# Designing a nanobody against an Exiguobacterium DUF4275 protein

An arginine stands at the start of a helix, just where the chain leaves a small, glycine-rich loop. It is the landmark of this site on a DUF4275 family protein from an unclassified Exiguobacterium, and our binder is a nanobody.

Target sequence: MEQLIRQLTFKRVGVTLVESGGRLLRERWRNTFLDEGRQVRPFLWEQLLESDVKGTKADDAFNRAKTWKCYLFFESSTDIAILDFSQSKLVKRSDFVVWESEYADLYIVDEHMTWTYVVPHEQEYGPYFIKRIKGEPK

Starting nanobody: QVQLQESGGGLVQPGGSLRLSCAASGTTISNNVLGWYRQAPGKERELVASILLNDLLNYAESVEGRFTISRDNVKNTLYLQMNSLKPEDTAMYYCRDFTRQSWGQGTQVTVSS

Modelled complex:
């Protein structure tokens, strides 16, 4: 976690850690952004609803959508963070790449569950950006 | 300076109830990310319950259905209602303001038969 915090702080992202806070947040995210037909895949990012917004397009969409406060959670760790982008620089995938495997697959979501930015540990995949319009069917 | 003061701990029999309070001074706690931690002797401090952004509530699995976290913005106070208490709930309980990075000093809860 320390490496990720240093990288985000360099980009002027505020980070508030909430240790072991992730169970309910992960469940709400799963209900919003996953494709039920893909639940056999081992990682959450493999189960996502299909999106044409990938790679650098996902970075651009995230920079346009990011709000003052967002949730950050992980595949393996139960830790979460609250991210504050109010004074941040533009960010890109490399700002979220860390050595520690517990934090290598990460998921960012706005407080209202309307969009998510997803960074898989495997560099040949993603990042992904998915937006859900309130009331729109999956 | 922000100060958090816990109260409401004590000795209670198994199956009993307690309500913990955390009074905040020096700032308001409305819209803050808040929580309760506990630490039993010889154990690591653990998250019990939290109020996240947009008042999303979160509980440790061991206390879900028995404990309720709440906030009173008029009294500037965070609460933990603890029902159906068990001996394994015995710990020092701390309130936490994650937004301000503040800790309370703790209140002891002892559940013994």
């Amino acid at each position: 976690m320390e490496q990720l915090i240093r990288q985000l702080t360099f980009k002027r992202v505020g980070v508030t850690l909430v240790e072991s806070g992730g169970r309910l947040l992960r469940e709400r995210w799963r209900n919003t952004f996953l494709d039920e037909g893909r639940q056999v895949r081992p990682f959450l990012w493999e189960q996502l609803l299909e999106s044409d917004v990938k790679g650098t397009k996902a970075d651009d969409a995230f920079n346009r959508a990011k709000t003052w406060k967002c949730y950050l959670f992980f595949e393996s760790s139960t830790d979460i963070a609250i991210l504050d982008f109010s004074q941040s620089k533009l960010v890109k995938r490399s700002d979220f790449v860390v050595w520690e495997s517990e934090y290598a697959d990460l998921y960012i979501v706005d407080e209202h569950m309307t969009w998510t930015y997803v960074v898989p540990h495997e560099q040949e995949y993603g990042p992904y950006f998915i937006k859900r319009i309130k009331g729109e069917p999956k | 300076q922000v100060q958090l003061q816990e109260s409401g701990g004590g000795l209670v029999q198994p199956g009993g109830s307690l309500r913990l309070s955390c009074a905040a001074s020096g700032t308001t706690i409305s819209n803050n990310v808040l929580g309760w931690y506990r630490q039993a002797p010889g154990k690591e401090r653990e998250l019990v319950a939290s109020i996240l952004l947009n008042d999303l509530l979160n509980y440790a699995e061991s206390v879900e259905g028995r404990f309720t976290i709440s906030r009173d913005n008029v009294k500037n106070t965070l609460y933990l209602q603890m029902n159906s208490l068990k001996p394994e709930d015995t710990a020092m309980y701390y309130c936490r303001d994650f937004t301000r990075q503040s800790w309370g000093q703790g209140t002891q809860v002892t559940v013994s038969s």

Every structure and effect described here is a computational prediction about the interface, not a measurement. Numbering runs sequentially along each chain, without an antibody scheme.

That arginine, target R23, starts out in a salt bridge with binder E64. Beside the helix lie target strands bearing V18, Y71, I80 and I82, which meet binder V33, L52, L53 and F98. Each mutant is made from, and compared with, the best design so far.

## F98->L

Q: What happens when the binder's CDR3 phenylalanine becomes leucine?

A: The mutant is predicted to bind more tightly and becomes the best design so far. Both side chains pack against target V18. Elsewhere, binder R96 gains a salt bridge with target E19, while binder N58 loses a hydrogen bond to the backbone of target G21. The smaller leucine may let CDR3 settle so that the charges can pair.

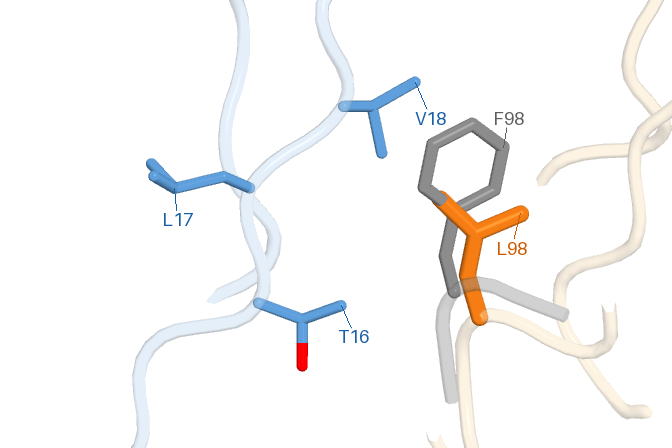
F98->L beside target T16, L17 and V18, with the old side chain gray, the new one orange and target residues blue. Only one of the repeated predictions is pictured each time, with dashes for its possible hydrogen bonds; the text follows the consensus of the predictions, so the two can differ.

## L53->Y

Q: How does tyrosine fare at binder position 53, in CDR2?

A: It is predicted to be tolerated, without a gain, so L53 stays. Leucine lies against target K69, Y71, I82 and E111, and its backbone hydrogen-bonds to Y71. Tyrosine keeps that bond but packs only against K69 and I82. Binder L52 and L56 pick up hydrophobic contacts, while L52 leaves target I80 and binder Y37 and R96 lose their bonds to target E19. The gains and losses seem to cancel.

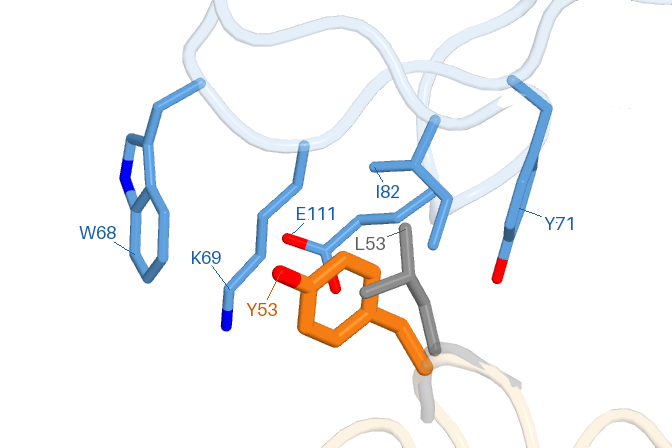
L53->Y among target K69, Y71, I82 and E111.

## L98->M

Q: What if the new CDR3 leucine becomes methionine?

A: Predicted binding is essentially unchanged, and L98 is kept. Methionine covers target V18 just as leucine does, suggesting that either medium-sized hydrophobic side chain suits this strand.

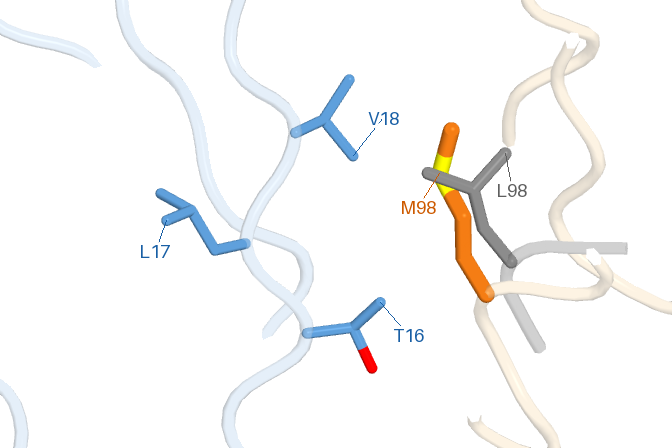
L98->M next to target T16, L17 and V18.

## N58->D

Q: What does a negative charge do at binder position 58, in CDR2?

A: This replacement is predicted to be advantageous and is carried forward. Asparagine only grazes target S20, G21 and L24. Aspartate nestles against G22, R23 and L24 and hydrogen-bonds to the backbone of R23, L24 and L25. The first turn of a helix has free backbone NH groups and a partial positive charge, so the carboxylate probably acts as a cap.

Binder Y59 also gains a backbone hydrogen bond to target R23, binder E61 packs against that arginine, and binder Y37 bonds to the target E19 backbone. These gains apparently outweigh the contacts that binder L52, N54 and L56 lose with target I80, H112 and L24, respectively.

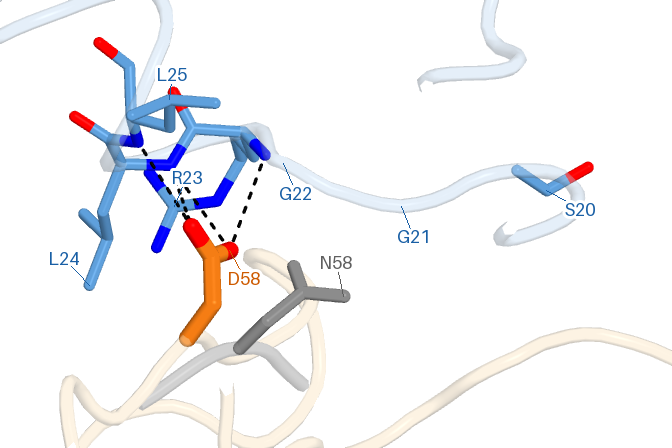
N58->D beside the target stretch from S20 to L25.

## L56->F

Q: How does an aromatic ring compare with leucine at position 56 of the binder's CDR2?

A: Tighter binding is predicted, and F56 joins the best design so far. Leucine makes only glancing contact with target L25, R28 and Y71, whereas phenylalanine rests against L24 and L25. The larger ring likely closes the gap to these helix leucines and shields them from water.

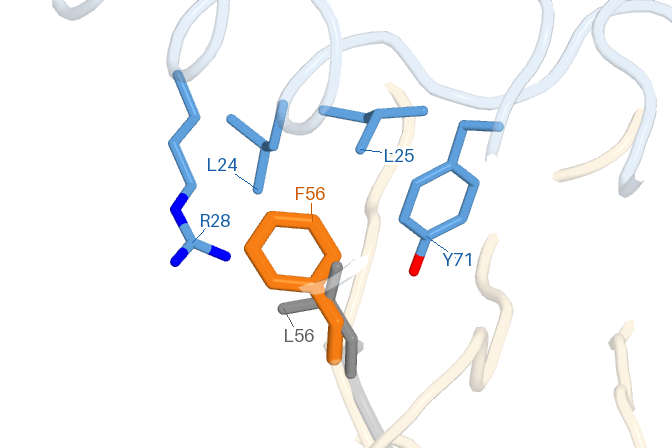
L56->F near target L24, L25, R28 and Y71.

## D58->E

Q: What follows from lengthening the binder's acid at position 58 by one carbon?

A: The mutant is predicted to bind more weakly, so D58 remains. Glutamate still hydrogen-bonds to the backbone of target R23, L24 and L25. However, it no longer packs against R23, and binder E64 loses touch with target L24. The extra length may hold the binder slightly off the helix.

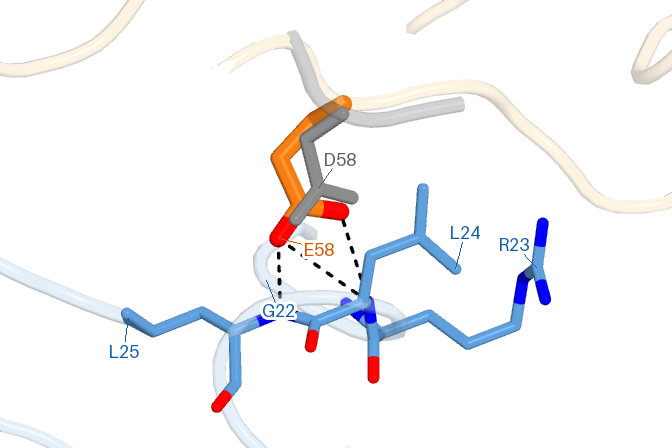
D58->E at target G22, R23, L24 and L25.

## Q101->G

Q: What is the effect of removing the side chain at binder position 101, in CDR3?

A: The replacement is predicted to be tolerated but brings no benefit, and Q101 stays. Glutamine merely brushes target T16 and L17, and glycine makes no lasting contact. There seems to be little here to lose.

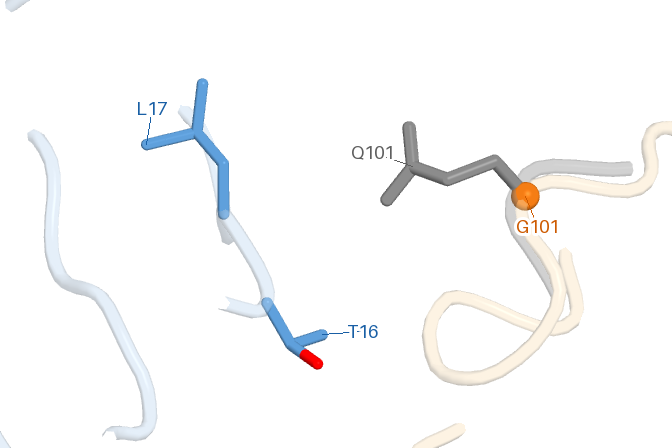
Q101->G near target T16 and L17.

## D58->Q

Q: How does glutamine do in place of the binder's D58?

A: It is predicted to be severely damaging and is dropped. Glutamine hydrogen-bonds to the backbone of target G22, R23 and L24, leaving L25 out, and stops packing against R23. Binder Y59 loses its bond to target R23, and binder E64 its contact with target L24. Glutamine has glutamate's length without its charge, which may explain the larger setback.

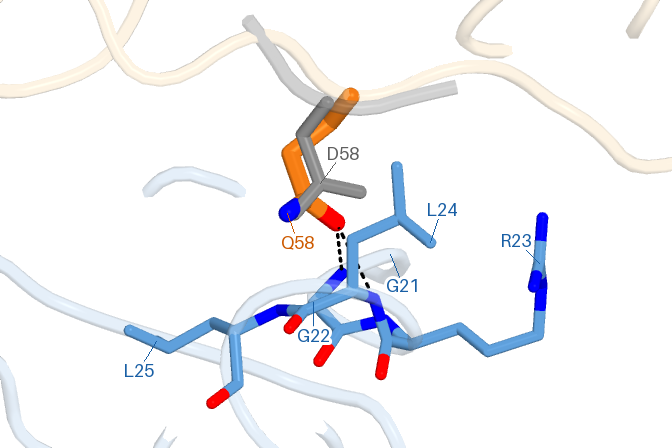
D58->Q alongside target G21 through L25.

## L53->P

Q: What happens with proline at position 53 of the binder's CDR2?

A: Far weaker binding is predicted, so L53 is retained. The mutant has no reliable placement on the target, and so no new contacts to inspect. Proline lacks a backbone NH and restricts the loop's shape. It could disrupt both the backbone bond to target Y71 and leucine's packing against K69, Y71, I82 and E111.

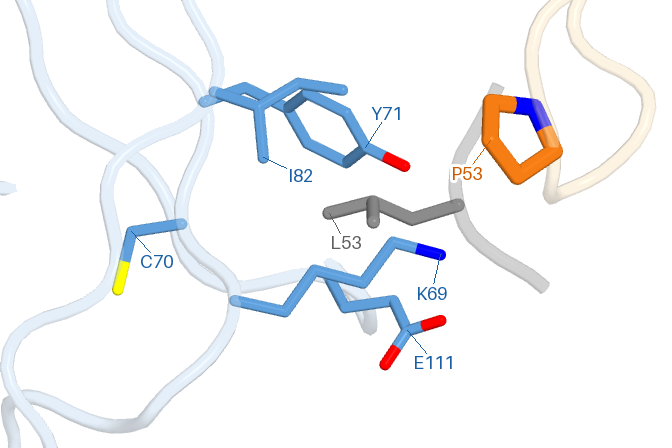
L53->P with target K69, Y71, I82 and E111.

## T99->N

Q: What comes of swapping the binder's CDR3 threonine for asparagine?

A: The prediction shows no real change, and T99 is kept. Each of these small polar residues only skims target T16, consistent with a position at the rim of the interface.

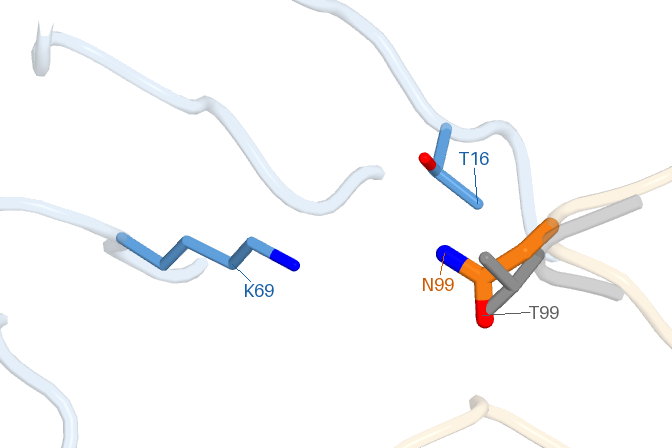
T99->N near target T16 and K69.

## D58->N

Q: With F56 now in the binder, what does returning position 58 to asparagine do?

A: This mutant is predicted to bind much more weakly, and D58 stays. Asparagine leaves the helix to pack against target G21 and hydrogen-bond to its backbone, and binder E64 loses target L24. New contacts from binder N54 to target E111 and H112, and from binder F56 to target R28, do not compensate. Since asparagine and aspartate are nearly the same size, the comparison points to the carboxylate as what holds this position on the helix.

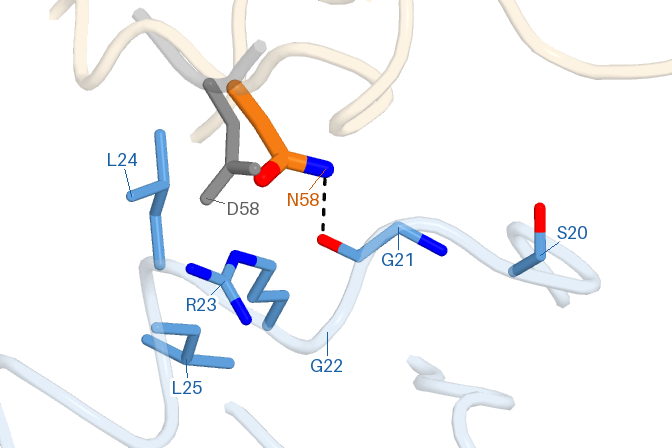
D58->N beside target S20 through L25.

## V33->F

Q: How does phenylalanine fare at binder position 33, in CDR1?

A: It is predicted to be tolerated, with no advantage, so V33 remains. Valine packs against target I82, and phenylalanine reaches T16 as well. Binder L52 also picks up target V18, and binder F56 target R28. The contacts do not explain why this wider footprint brings no gain.

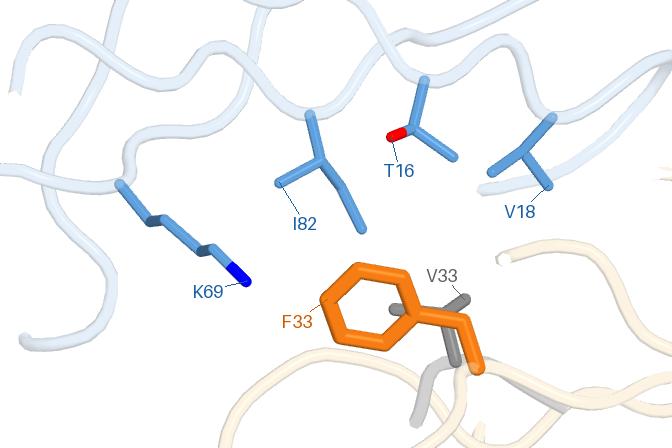
V33->F among target T16, V18, K69 and I82.

## N54->M

Q: What if N54, in the binder's CDR2, becomes methionine?

A: Binding is predicted to stay about the same, and N54 is retained. Asparagine lightly touches target E111 and H112, while methionine packs against both. Covering these polar loop residues with a hydrophobic side chain probably earns little.

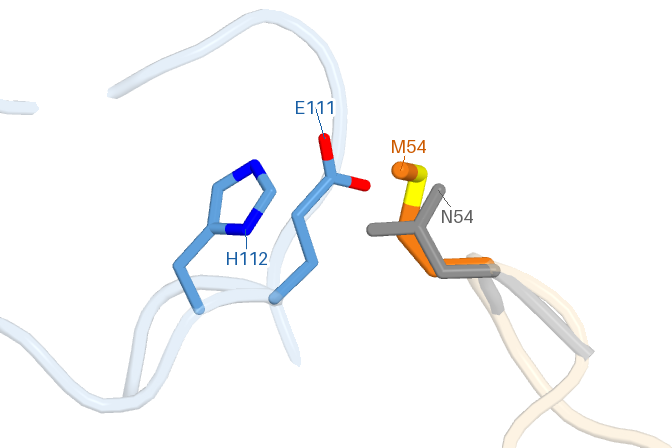
N54->M next to target E111 and H112.

## V33->W

Q: What does tryptophan do at position 33 of the binder's CDR1?

A: The replacement is predicted to be highly damaging and is discarded. Valine sits against target I82, but with tryptophan no dependable complex emerges. Because phenylalanine is accommodated, a plausible reading is that the space takes a single ring but not tryptophan's fused pair.

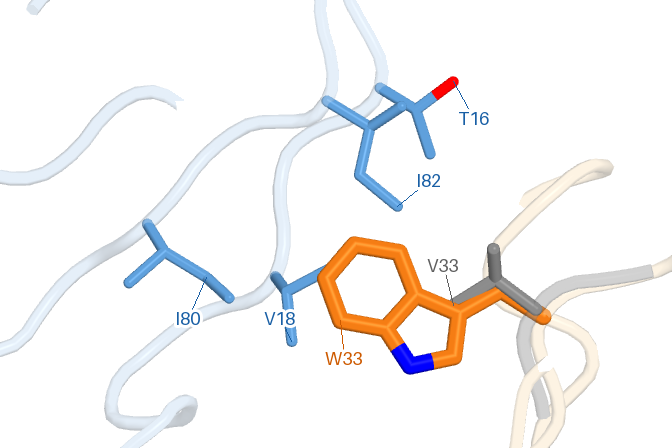
V33->W, laid onto the earlier design's pose, with target T16, V18, I80 and I82.

## L52->M

Q: How does methionine compare with leucine at binder position 52, in CDR2?

A: Weaker binding is predicted, so L52 stays. Leucine packs against target Y71. Methionine keeps that contact and adds V18 and I80, while binder N54 gains a hydrogen bond to target H112. These contacts do not account for the result, though the flexible methionine may cost more to hold in place.

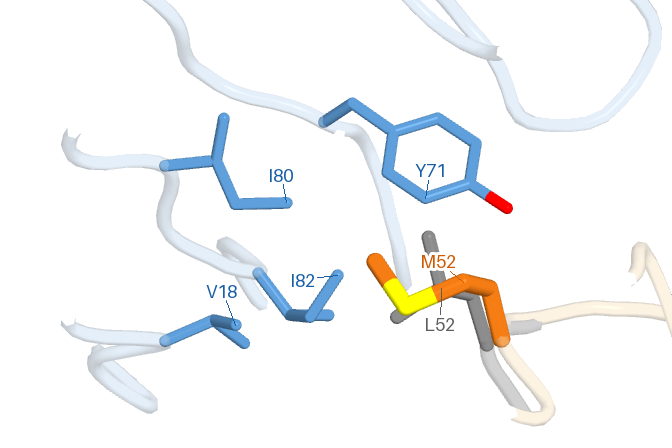
L52->M among target V18, Y71, I80 and I82.

## N54->G

Q: What happens when binder position 54 becomes glycine?

A: This replacement is predicted to be tolerated, leaving the best design so far unchanged. Asparagine's faint contact with target E111 and H112 gives way to a hydrogen bond from the glycine backbone to E111. With methionine also neutral, the side chain here appears to matter little.

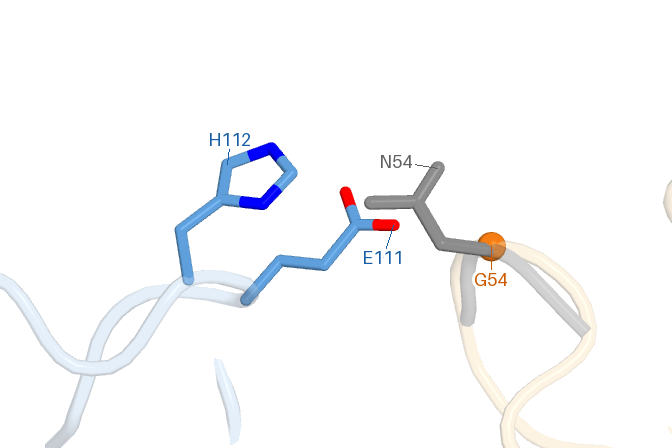
N54->G beside target E111 and H112.

## L53->K

Q: How does lysine fare in place of L53 in the binder's CDR2?

A: The mutant is predicted to bind far more weakly and is not kept. It finds no trustworthy position on the target. Although target E111 is nearby, lysine would bring its charge close to K69 and to the hydrophobic surface of Y71 and I82, which leucine covers. Repulsion and the cost of burying a charge are possible causes.

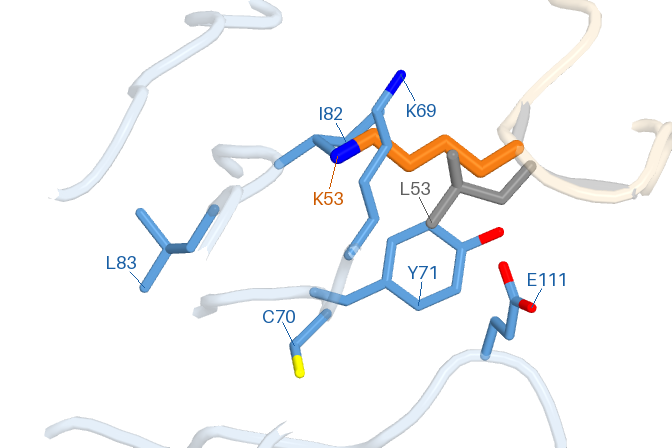
L53->K, laid onto the earlier design's pose, with target K69, Y71, I82 and E111.

## The final design

The best design overall combines F98->L, N58->D and L56->F. It is predicted to bind far more tightly than the starting nanobody, with a confidently modelled interface.

Final nanobody: QVQLQESGGGLVQPGGSLRLSCAASGTTISNNVLGWYRQAPGKERELVASILLNDFLDYAESVEGRFTISRDNVKNTLYLQMNSLKPEDTAMYYCRDLTRQSWGQGTQVTVSS

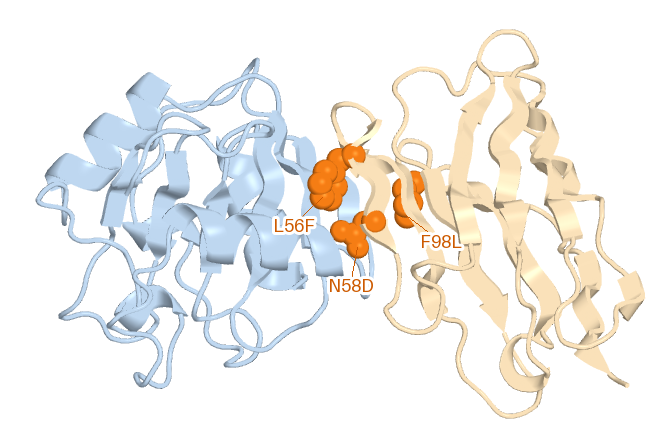
The final complex, with the target pale blue, the binder pale orange and the side chains that differ from the start as orange spheres.

## What this target wants

The predictions favor a short, negatively charged side chain at the start of the target helix. Binder D58 bonds to the backbone of R23, L24 and L25, where glutamate does worse and the neutral amides far worse. Binder Y59, E61 and E64 gather around target R23, and binder R96 pairs with target E19.

They also favor well-fitted hydrophobic side chains: phenylalanine at binder position 56 against target L24 and L25, leucine at 52 against Y71, and leucine or methionine at 98 against V18. Binder L53 supplies both packing and a backbone bond to target Y71, with tyrosine an acceptable substitute. Valine at binder position 33 is enough for target I82, and the replacements tried at 54, 99 and 101 make little difference.

The predictions argue against proline or lysine at binder position 53, tryptophan at 33, methionine at 52, and lengthening or neutralizing the aspartate at 58.